# Side-chain edits in a minibinder against an SseB domain protein

The target is a bacterial SseB protein N-terminal domain-containing protein.

Target sequence: MDMDATTPRTDVERLLLEMLQGQVDPESFARRLVDVEVFMPVKDEKYQIAGFQLSTKAQPLVVEDEEGNRVLITFSSPDRAKDFVAEYPGFGGGLLTEMSWILRRMGENMGLSINPGAELGYDFDADMVAMLASVLPEENQ

Starting binder sequence: EKVRLYAWDPEKSRLSAEELIEATIEYFEEMQPGTVEELRRRRRERREEGEAGVAEVLRRFGEALERMIREGRRRRRIR

Predicted structure:
Amino acid sequence: MDMDATTPRTDVERLLLEMLQGQVDPESFARRLVDVEVFMPVKDEKYQIAGFQLSTKAQPLVVEDEEGNRVLITFSSPDRAKDFVAEYPGFGGGLLTEMSWILRRMGENMGLSINPGAELGYDFDADMVAMLASVLPEENQ
Amino acid sequence: EKVRLYAWDPEKSRLSAEELIEATIEYFEEMQPGTVEELRRRRRERREEGEAGVAEVLRRFGEALERMIREGRRRRRIR
């Protein structure tokens, strides 16, 4: 057993450990999860034609699982992301934000992964993402 | 809700935090036109049902979570 792989370093990792150990009820888990900070890798690009910039594009790291479902990739911290992201060209950083910011914007047809492949990680399917997004308070406009 | 830019090598970052945030919002909106507005509508309806409506959705979320853990499902492979 790799003891370092189960030692949490961030709030989301501590919450995930509590969940995996059965030490938080699911409703409390969900209410706390939407407020944790995560890192979302984003590839950015600028286009030019004849020296004029036409657009700026951002591409969050979205991959497909074994069944062809799209999954948005996040991490508990940039340090956790580094090895995973190294396999994808063009990702030099991303956004640090609360889960709620992402959930309000990512839509209902993608899953969300936190720390893919890691022991202190979890993959939420699109239905679970939609449930979390549906209970968030409105932002002031 | 604070959103901020992080770059492993700040000297190679080509966008300001504001530019990256706005472009990321545009990405999500372009992928699913109208979905963000529909989600806002559903959130409003849920809140009009009060805390009981929120709690019911969270109970369903918790049932899905416990089922997946109880079944011992392995995490999905990502390509």

All structures and binding effects described here are computed estimates, and it would take experiments to confirm them.

## 1. L39N+R43Q

What does L39N+R43Q do in the binder's second helix? It is predicted to strengthen binding over the starting design.

Binder L39 rests against target G107 and E108, whereas N39 hydrogen-bonds to the backbone of target L103 and R104. Binder R43 puts a positive charge near target R104, while neutral Q43 hydrogen-bonds to that residue and to the backbone of target A133. New hydrogen bonds and less repulsion may both help, though their shares cannot be separated. This candidate becomes the running best.

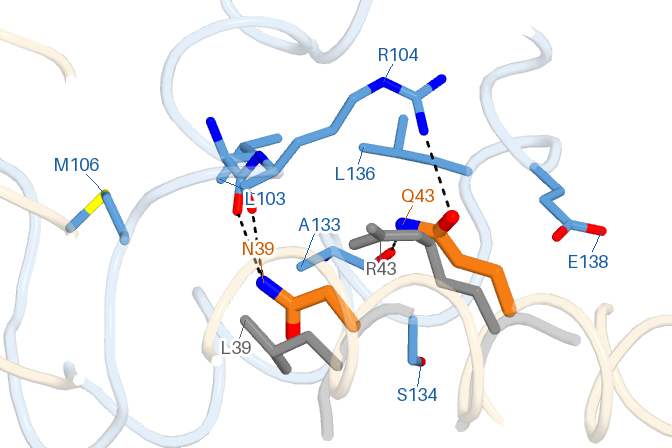
L39N+R43Q near target L103, R104 and A133, with old side chains in gray, new ones in orange and target residues in blue. Throughout, dashed lines are the polar contacts of just the one model drawn; the text goes by what most predictions agree on, which may be fewer bonds.

## 2. I21Y

How does I21Y, in the first helix, compare with the running best? It comes out behind in the prediction.

Binder I21 touches target L95, but the tyrosine meets target W101 instead. A compact, branched side chain probably fits beside the target's leucine better than a long aromatic one. The binder keeps I21.

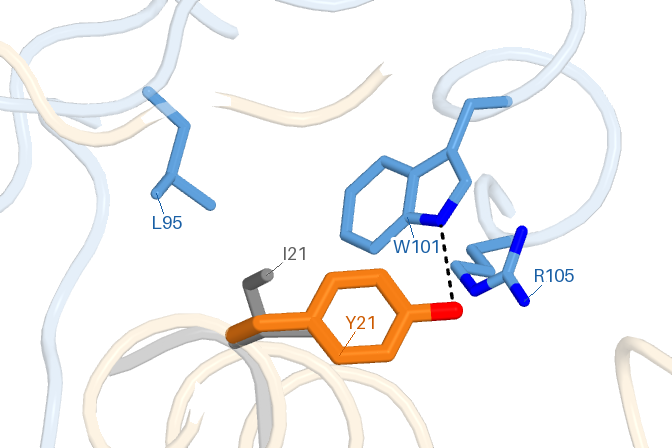
I21Y with target L95, W101 and R105.

## 3. T35A

What happens when T35A shortens a side chain in the second helix? The edit is predicted to be advantageous.

Binder T35 lies against target R105 and M106, while alanine only grazes the target stretch from R104 to G107. Nearby, binder Q32 shifts its hydrogen bond from the backbone of target E108 to that of G107. Alanine suits helices better than threonine and may let this one settle more easily beside the target. T35A is carried forward.

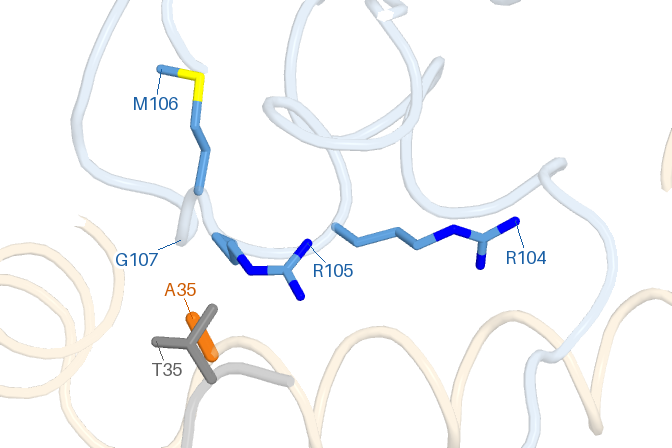
T35A beside target R104, R105, M106 and G107.

## 4. A35G

And if A35G removes that side chain altogether? The candidate falls far behind in the prediction.

Glycine makes no lasting contact with the target. Binder Q32 also loses its hydrogen bond to target G107, and binder V36 loses touch with target R105. Glycine's flexibility may loosen the helix and unsettle these neighbors. A35 stays.

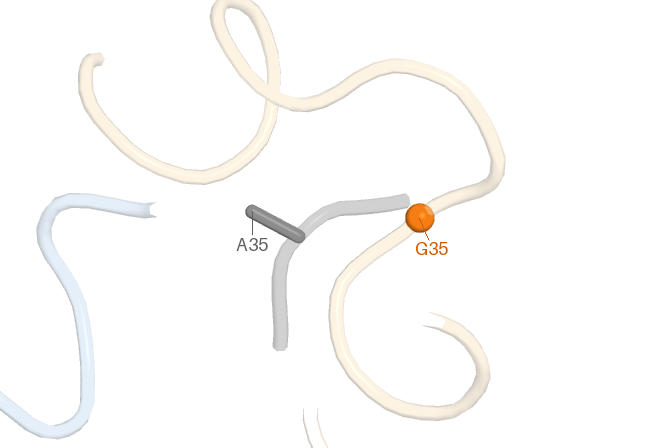
A35G, with the old binder laid onto the new pose and no target residue near enough to draw.

## 5. F28Q+A35Q

How do the glutamines of F28Q+A35Q fare in the first and second helices? They are predicted to weaken binding greatly.

Binder F28 sits among target M40, P60, L72 and R105, a largely hydrophobic patch that Q28 only skims. Binder Q35 reaches target G107 and E108. Withdrawing the ring is a likely cause of the loss, although the longer side chain at 35 could contribute. Neither edit is kept.

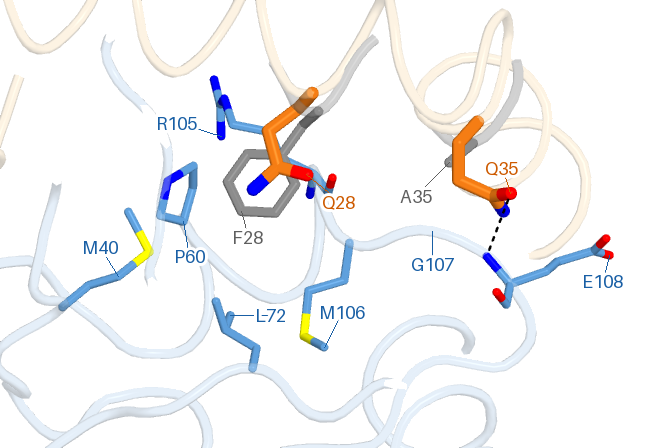
F28Q+A35Q with target M40, P60, L72 and R105 through E108.

## 6. K2Q+R76H

What is the effect of K2Q+R76H, near the two ends of the binder? The pair is predicted to be tolerated, with little net change.

Binder K2 bonds through its backbone to target T97, whereas Q2 hydrogen-bonds to target E98. Binder R76 only brushes target D123, while H76 contacts target V71 and forms hydrogen bonds with D65 and D123. The added contacts bring no evident advantage, perhaps because terminal loops are mobile. The running best is unchanged.

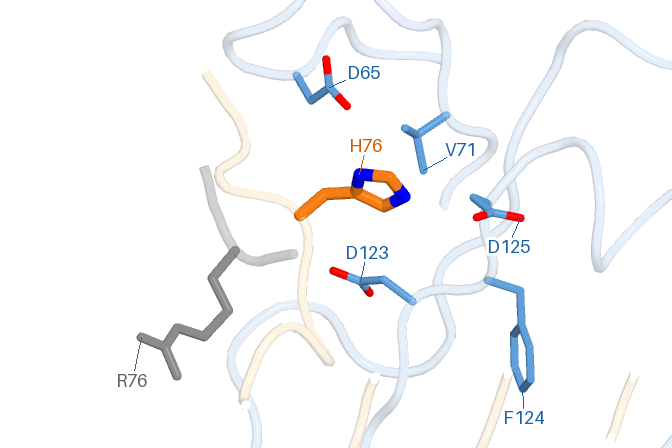
R76H near target D65, V71 and D123, with the old binder laid onto the new pose.

## 7. L5K+Q32L

Where does L5K+Q32L leave the design? It comes out about level in the prediction.

Position 5, in the binder's strand, has only glancing contact with target G94 and L95 as either residue. In the loop after the first helix, L32 trades glutamine's hydrogen bond to target G107 for hydrophobic contact with target M106 and M110. Elsewhere, binder W8 loses some contacts while binder D9 and K12 gain others. These exchanges may cancel, and the edits are not adopted.

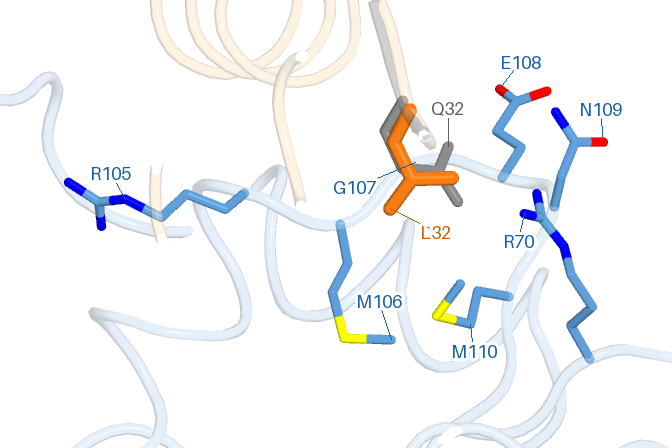
Q32L beside target M106, G107, N109 and M110.

## 8. V3L+Y27F

Does V3L+Y27F make a difference? Predicted binding stays much the same.

In the binder's opening loop, L3 keeps valine's contacts with target T97 and W101 but loses L95. In the first helix, F27 meets target Q59, P60 and V62 just as tyrosine does, suggesting that the hydroxyl adds little there. The running best stands.

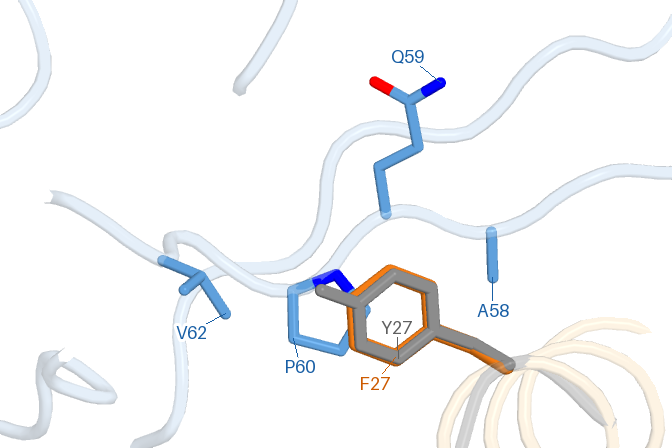
Y27F with target A58, Q59, P60 and V62.

## 9. R4V+Q43T

What follows from R4V+Q43T, in the strand and second helix? This combination is predicted to be damaging.

Binder V4 preserves the backbone pairing with target L96, but gives up arginine's packing there and its salt bridge to target E37. Binder T43 still bonds to the backbone of target A133, yet loses glutamine's contacts with target R104, S134, L136 and E138. Both replacements seem too short to reach the old partners, and either could be responsible. Both are set aside.

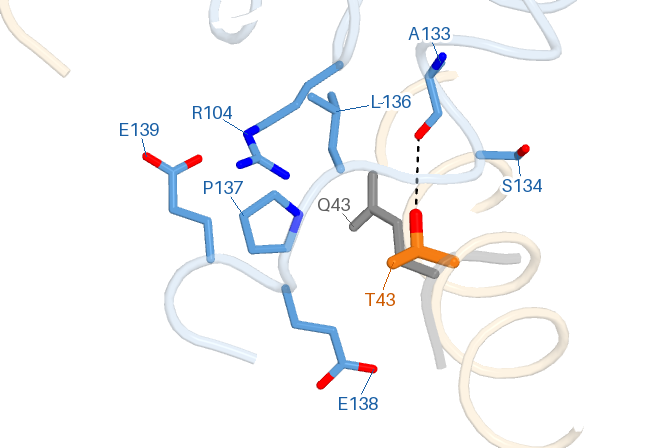
Q43T near target R104, A133, S134, L136 and E138.

## 10. R74Y+I78V

How does the binder's tail respond to R74Y+I78V? The prediction shows essentially no change.

Binder R74 has no stable partner, whereas Y74 leans on target Y122. Shortening binder I78 to valine removes its contacts with target V63 and I73. A gain may offset a loss, or both may matter little. Neither edit is carried forward.

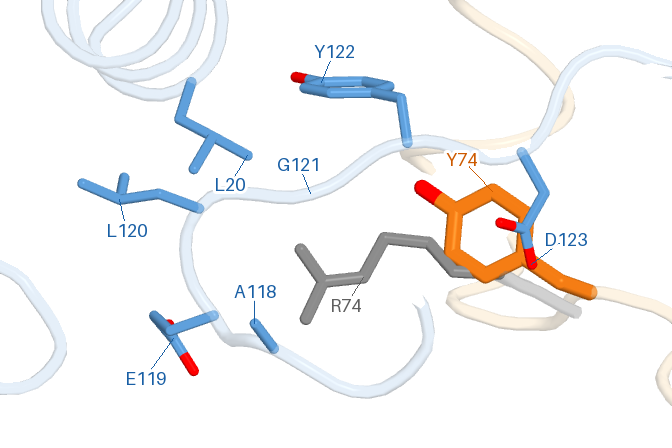
R74Y near target E119, Y122 and D123.

## 11. V57F+I69R

What does V57F+I69R do in the third helix? It is predicted to weaken binding.

Binder V57 touches target M131 and V135, but the larger phenylalanine retains only M131. Binder I69 nestles against target M19 and Y122, which arginine hardly reaches. This hydrophobic face appears to suit compact aliphatic residues, though the pair does not reveal whether bulk or charge costs more. The binder keeps V57 and I69.

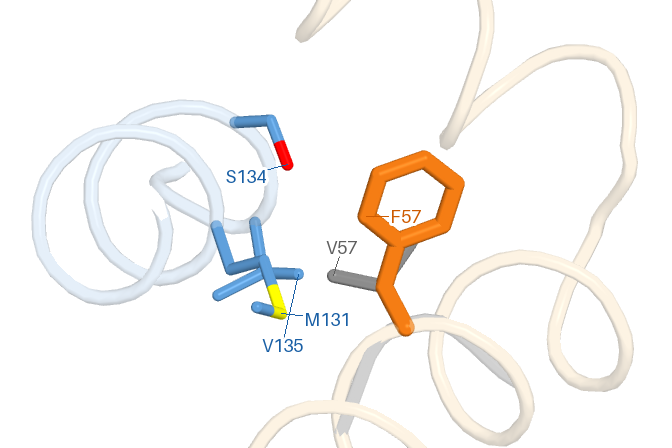
V57F with target M131, S134 and V135.

## 12. Y6F+Q43E

How does Y6F+Q43E compare? It comes out far behind in the prediction.

In the binder's strand, F6 retains tyrosine's contacts with target F39, P78, G94 and L96. Binder E43 forms a salt bridge with target R104 but loses glutamine's hold on target A133, S134, L136 and E138. Repulsion from the target's acidic E138 may outweigh the new bridge. The contacts point toward position 43, but a cost from Y6F cannot be excluded. The candidate is dropped.

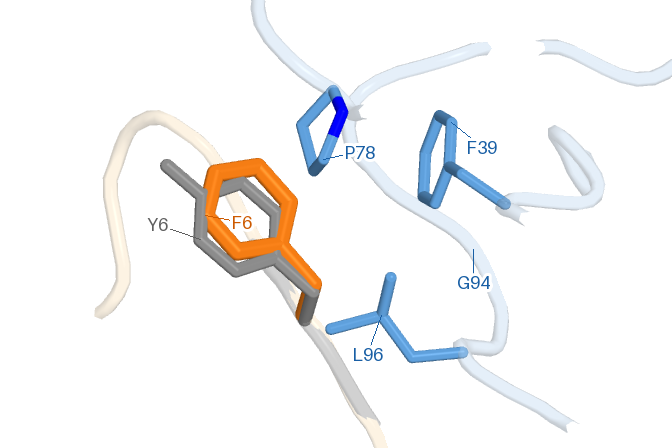
Y6F among target F39, P78, G94 and L96.

## 13. L20V+A64T

What comes of L20V+A64T, in the first and third helices? The edits are predicted to be tolerated, without a clear gain.

Binder V20 keeps leucine's contact with target L95 but no longer reaches V42 or G94. Binder position 64 touches target M128 as either alanine or threonine. New contacts from binder R76 to target D65 and D123 might compensate, but the reason for the tie is uncertain. The running best remains.

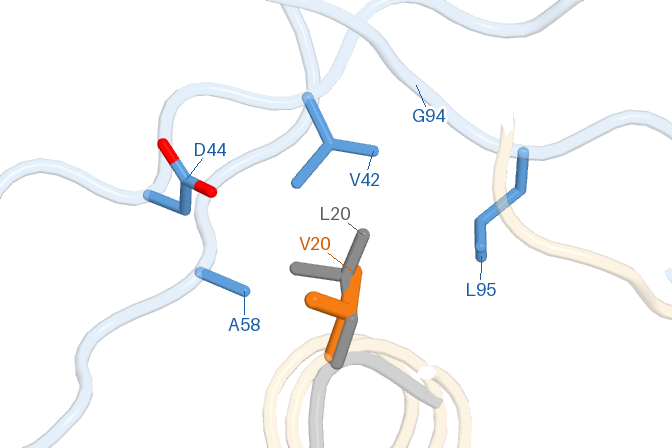
L20V with target V42, G94 and L95.

## 14. I21Q+F61M

What about I21Q+F61M, in the same two helices? It is predicted to be severely damaging.

Binder F61 fills a hydrophobic pocket formed by target F29, A30, F124, M128, M131 and L132, where methionine reaches only A30 and M131. Binder Q21 leaves target L95 for W101, as tyrosine does in candidate 2. An underfilled pocket and the lost leucine contact plausibly both contribute. Neither edit is retained.

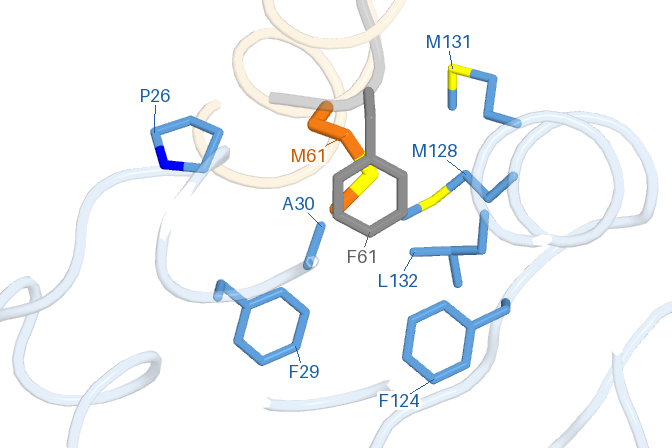
F61M among target F29, A30, F124, M128, M131 and L132.

## 15. R4Q+R40Y

What happens when R4Q+R40Y replaces arginines in the strand and second helix? Binding is predicted to weaken sharply.

Like valine in candidate 9, binder Q4 keeps the backbone bond to target L96 but loses the salt bridge to E37. Binder Y40 gives up arginine's hydrogen bond to the backbone of target E139, and binder Q43 and R44 lose contact with target E138. Poorer pairing with these acidic regions may explain the result. Both arginines stay.

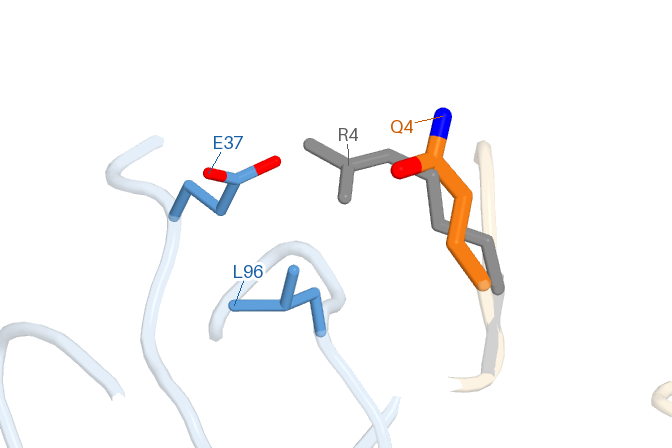
R4Q beside target E37 and L96.

## 16. Y27W+R74H

How does Y27W+R74H fare in the first helix and tail? It comes out ahead in the prediction.

Binder W27 keeps tyrosine's contacts with target P60 and V62, though not Q59. Unlike the unengaged arginine, binder H74 rests on target Y122 and forms a backbone hydrogen bond with target D123. The broader ring at 27 may cover its patch better, or the new bond may steady the tail, but neither edit is tested alone. Both join the running best.

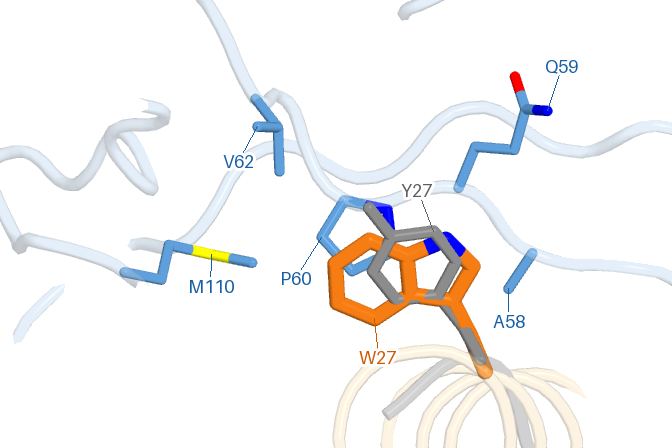
Y27W with target Q59, P60 and V62.

## 17. R47H+R77N

What does R47H+R77N change? It is predicted to leave binding about the same.

In the second helix, binder R47 only brushes target E138, whereas H47 contacts target V135 and hydrogen-bonds to its backbone. In the tail, position 77 scarcely meets the target as either residue. The contacts do not explain why the added bond brings no gain. These edits are not kept.

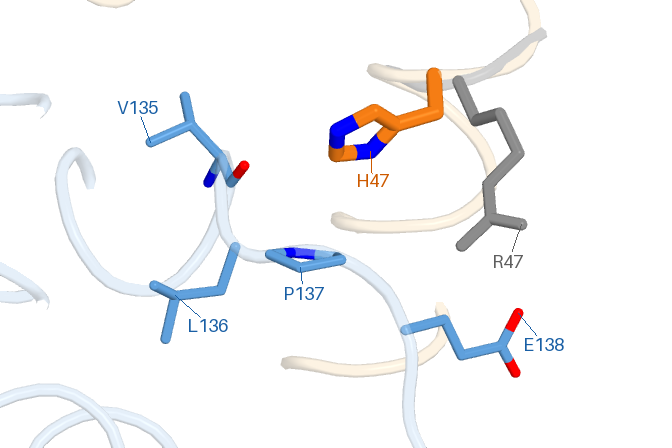
R47H near target V135, L136, P137 and E138.

## The overall best design

Candidate 16 is the overall best and comes out far ahead of the start in the prediction. It carries Y27W+T35A+L39N+R43Q+R74H.

Final binder sequence: EKVRLYAWDPEKSRLSAEELIEATIEWFEEMQPGAVEENRRRQRERREEGEAGVAEVLRRFGEALERMIREGRHRRRIR

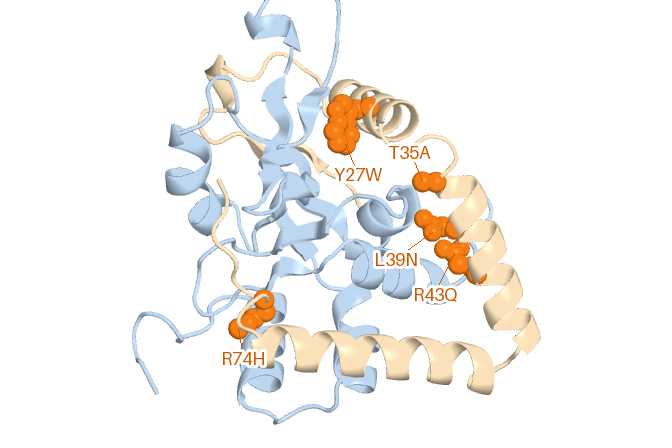
The final complex, with the target in pale blue, the binder in pale orange and side chains that differ from the start as orange spheres.

## What this target wants from a binder

The predictions favor aromatic anchors at binder positions 28 and 61, with phenylalanine against target M40 and L72 at one site and target F29, F124 and M128 at the other. They also favor compact hydrophobic residues at binder I21, V57 and I69, and an aromatic ring at 27. Binder R4, Y6 and W8 pair with the target's backbone, and R4 adds a salt bridge to target E37.

In the binder's second helix, the predictions favor alanine at 35, neutral amides at 39 and 43 that can bond to the target's backbone, and arginine at 40 near the target's acidic end. The tail is more permissive, with histidine at 74 in the best design.

They disfavor glycine at binder position 35 and tyrosine at 21, each tested alone. Paired edits also argue against removing the rings at 28 and 61, replacing the arginines at 4 and 40, putting a short or acidic residue at 43, and adding bulk at 57 or charge at 69.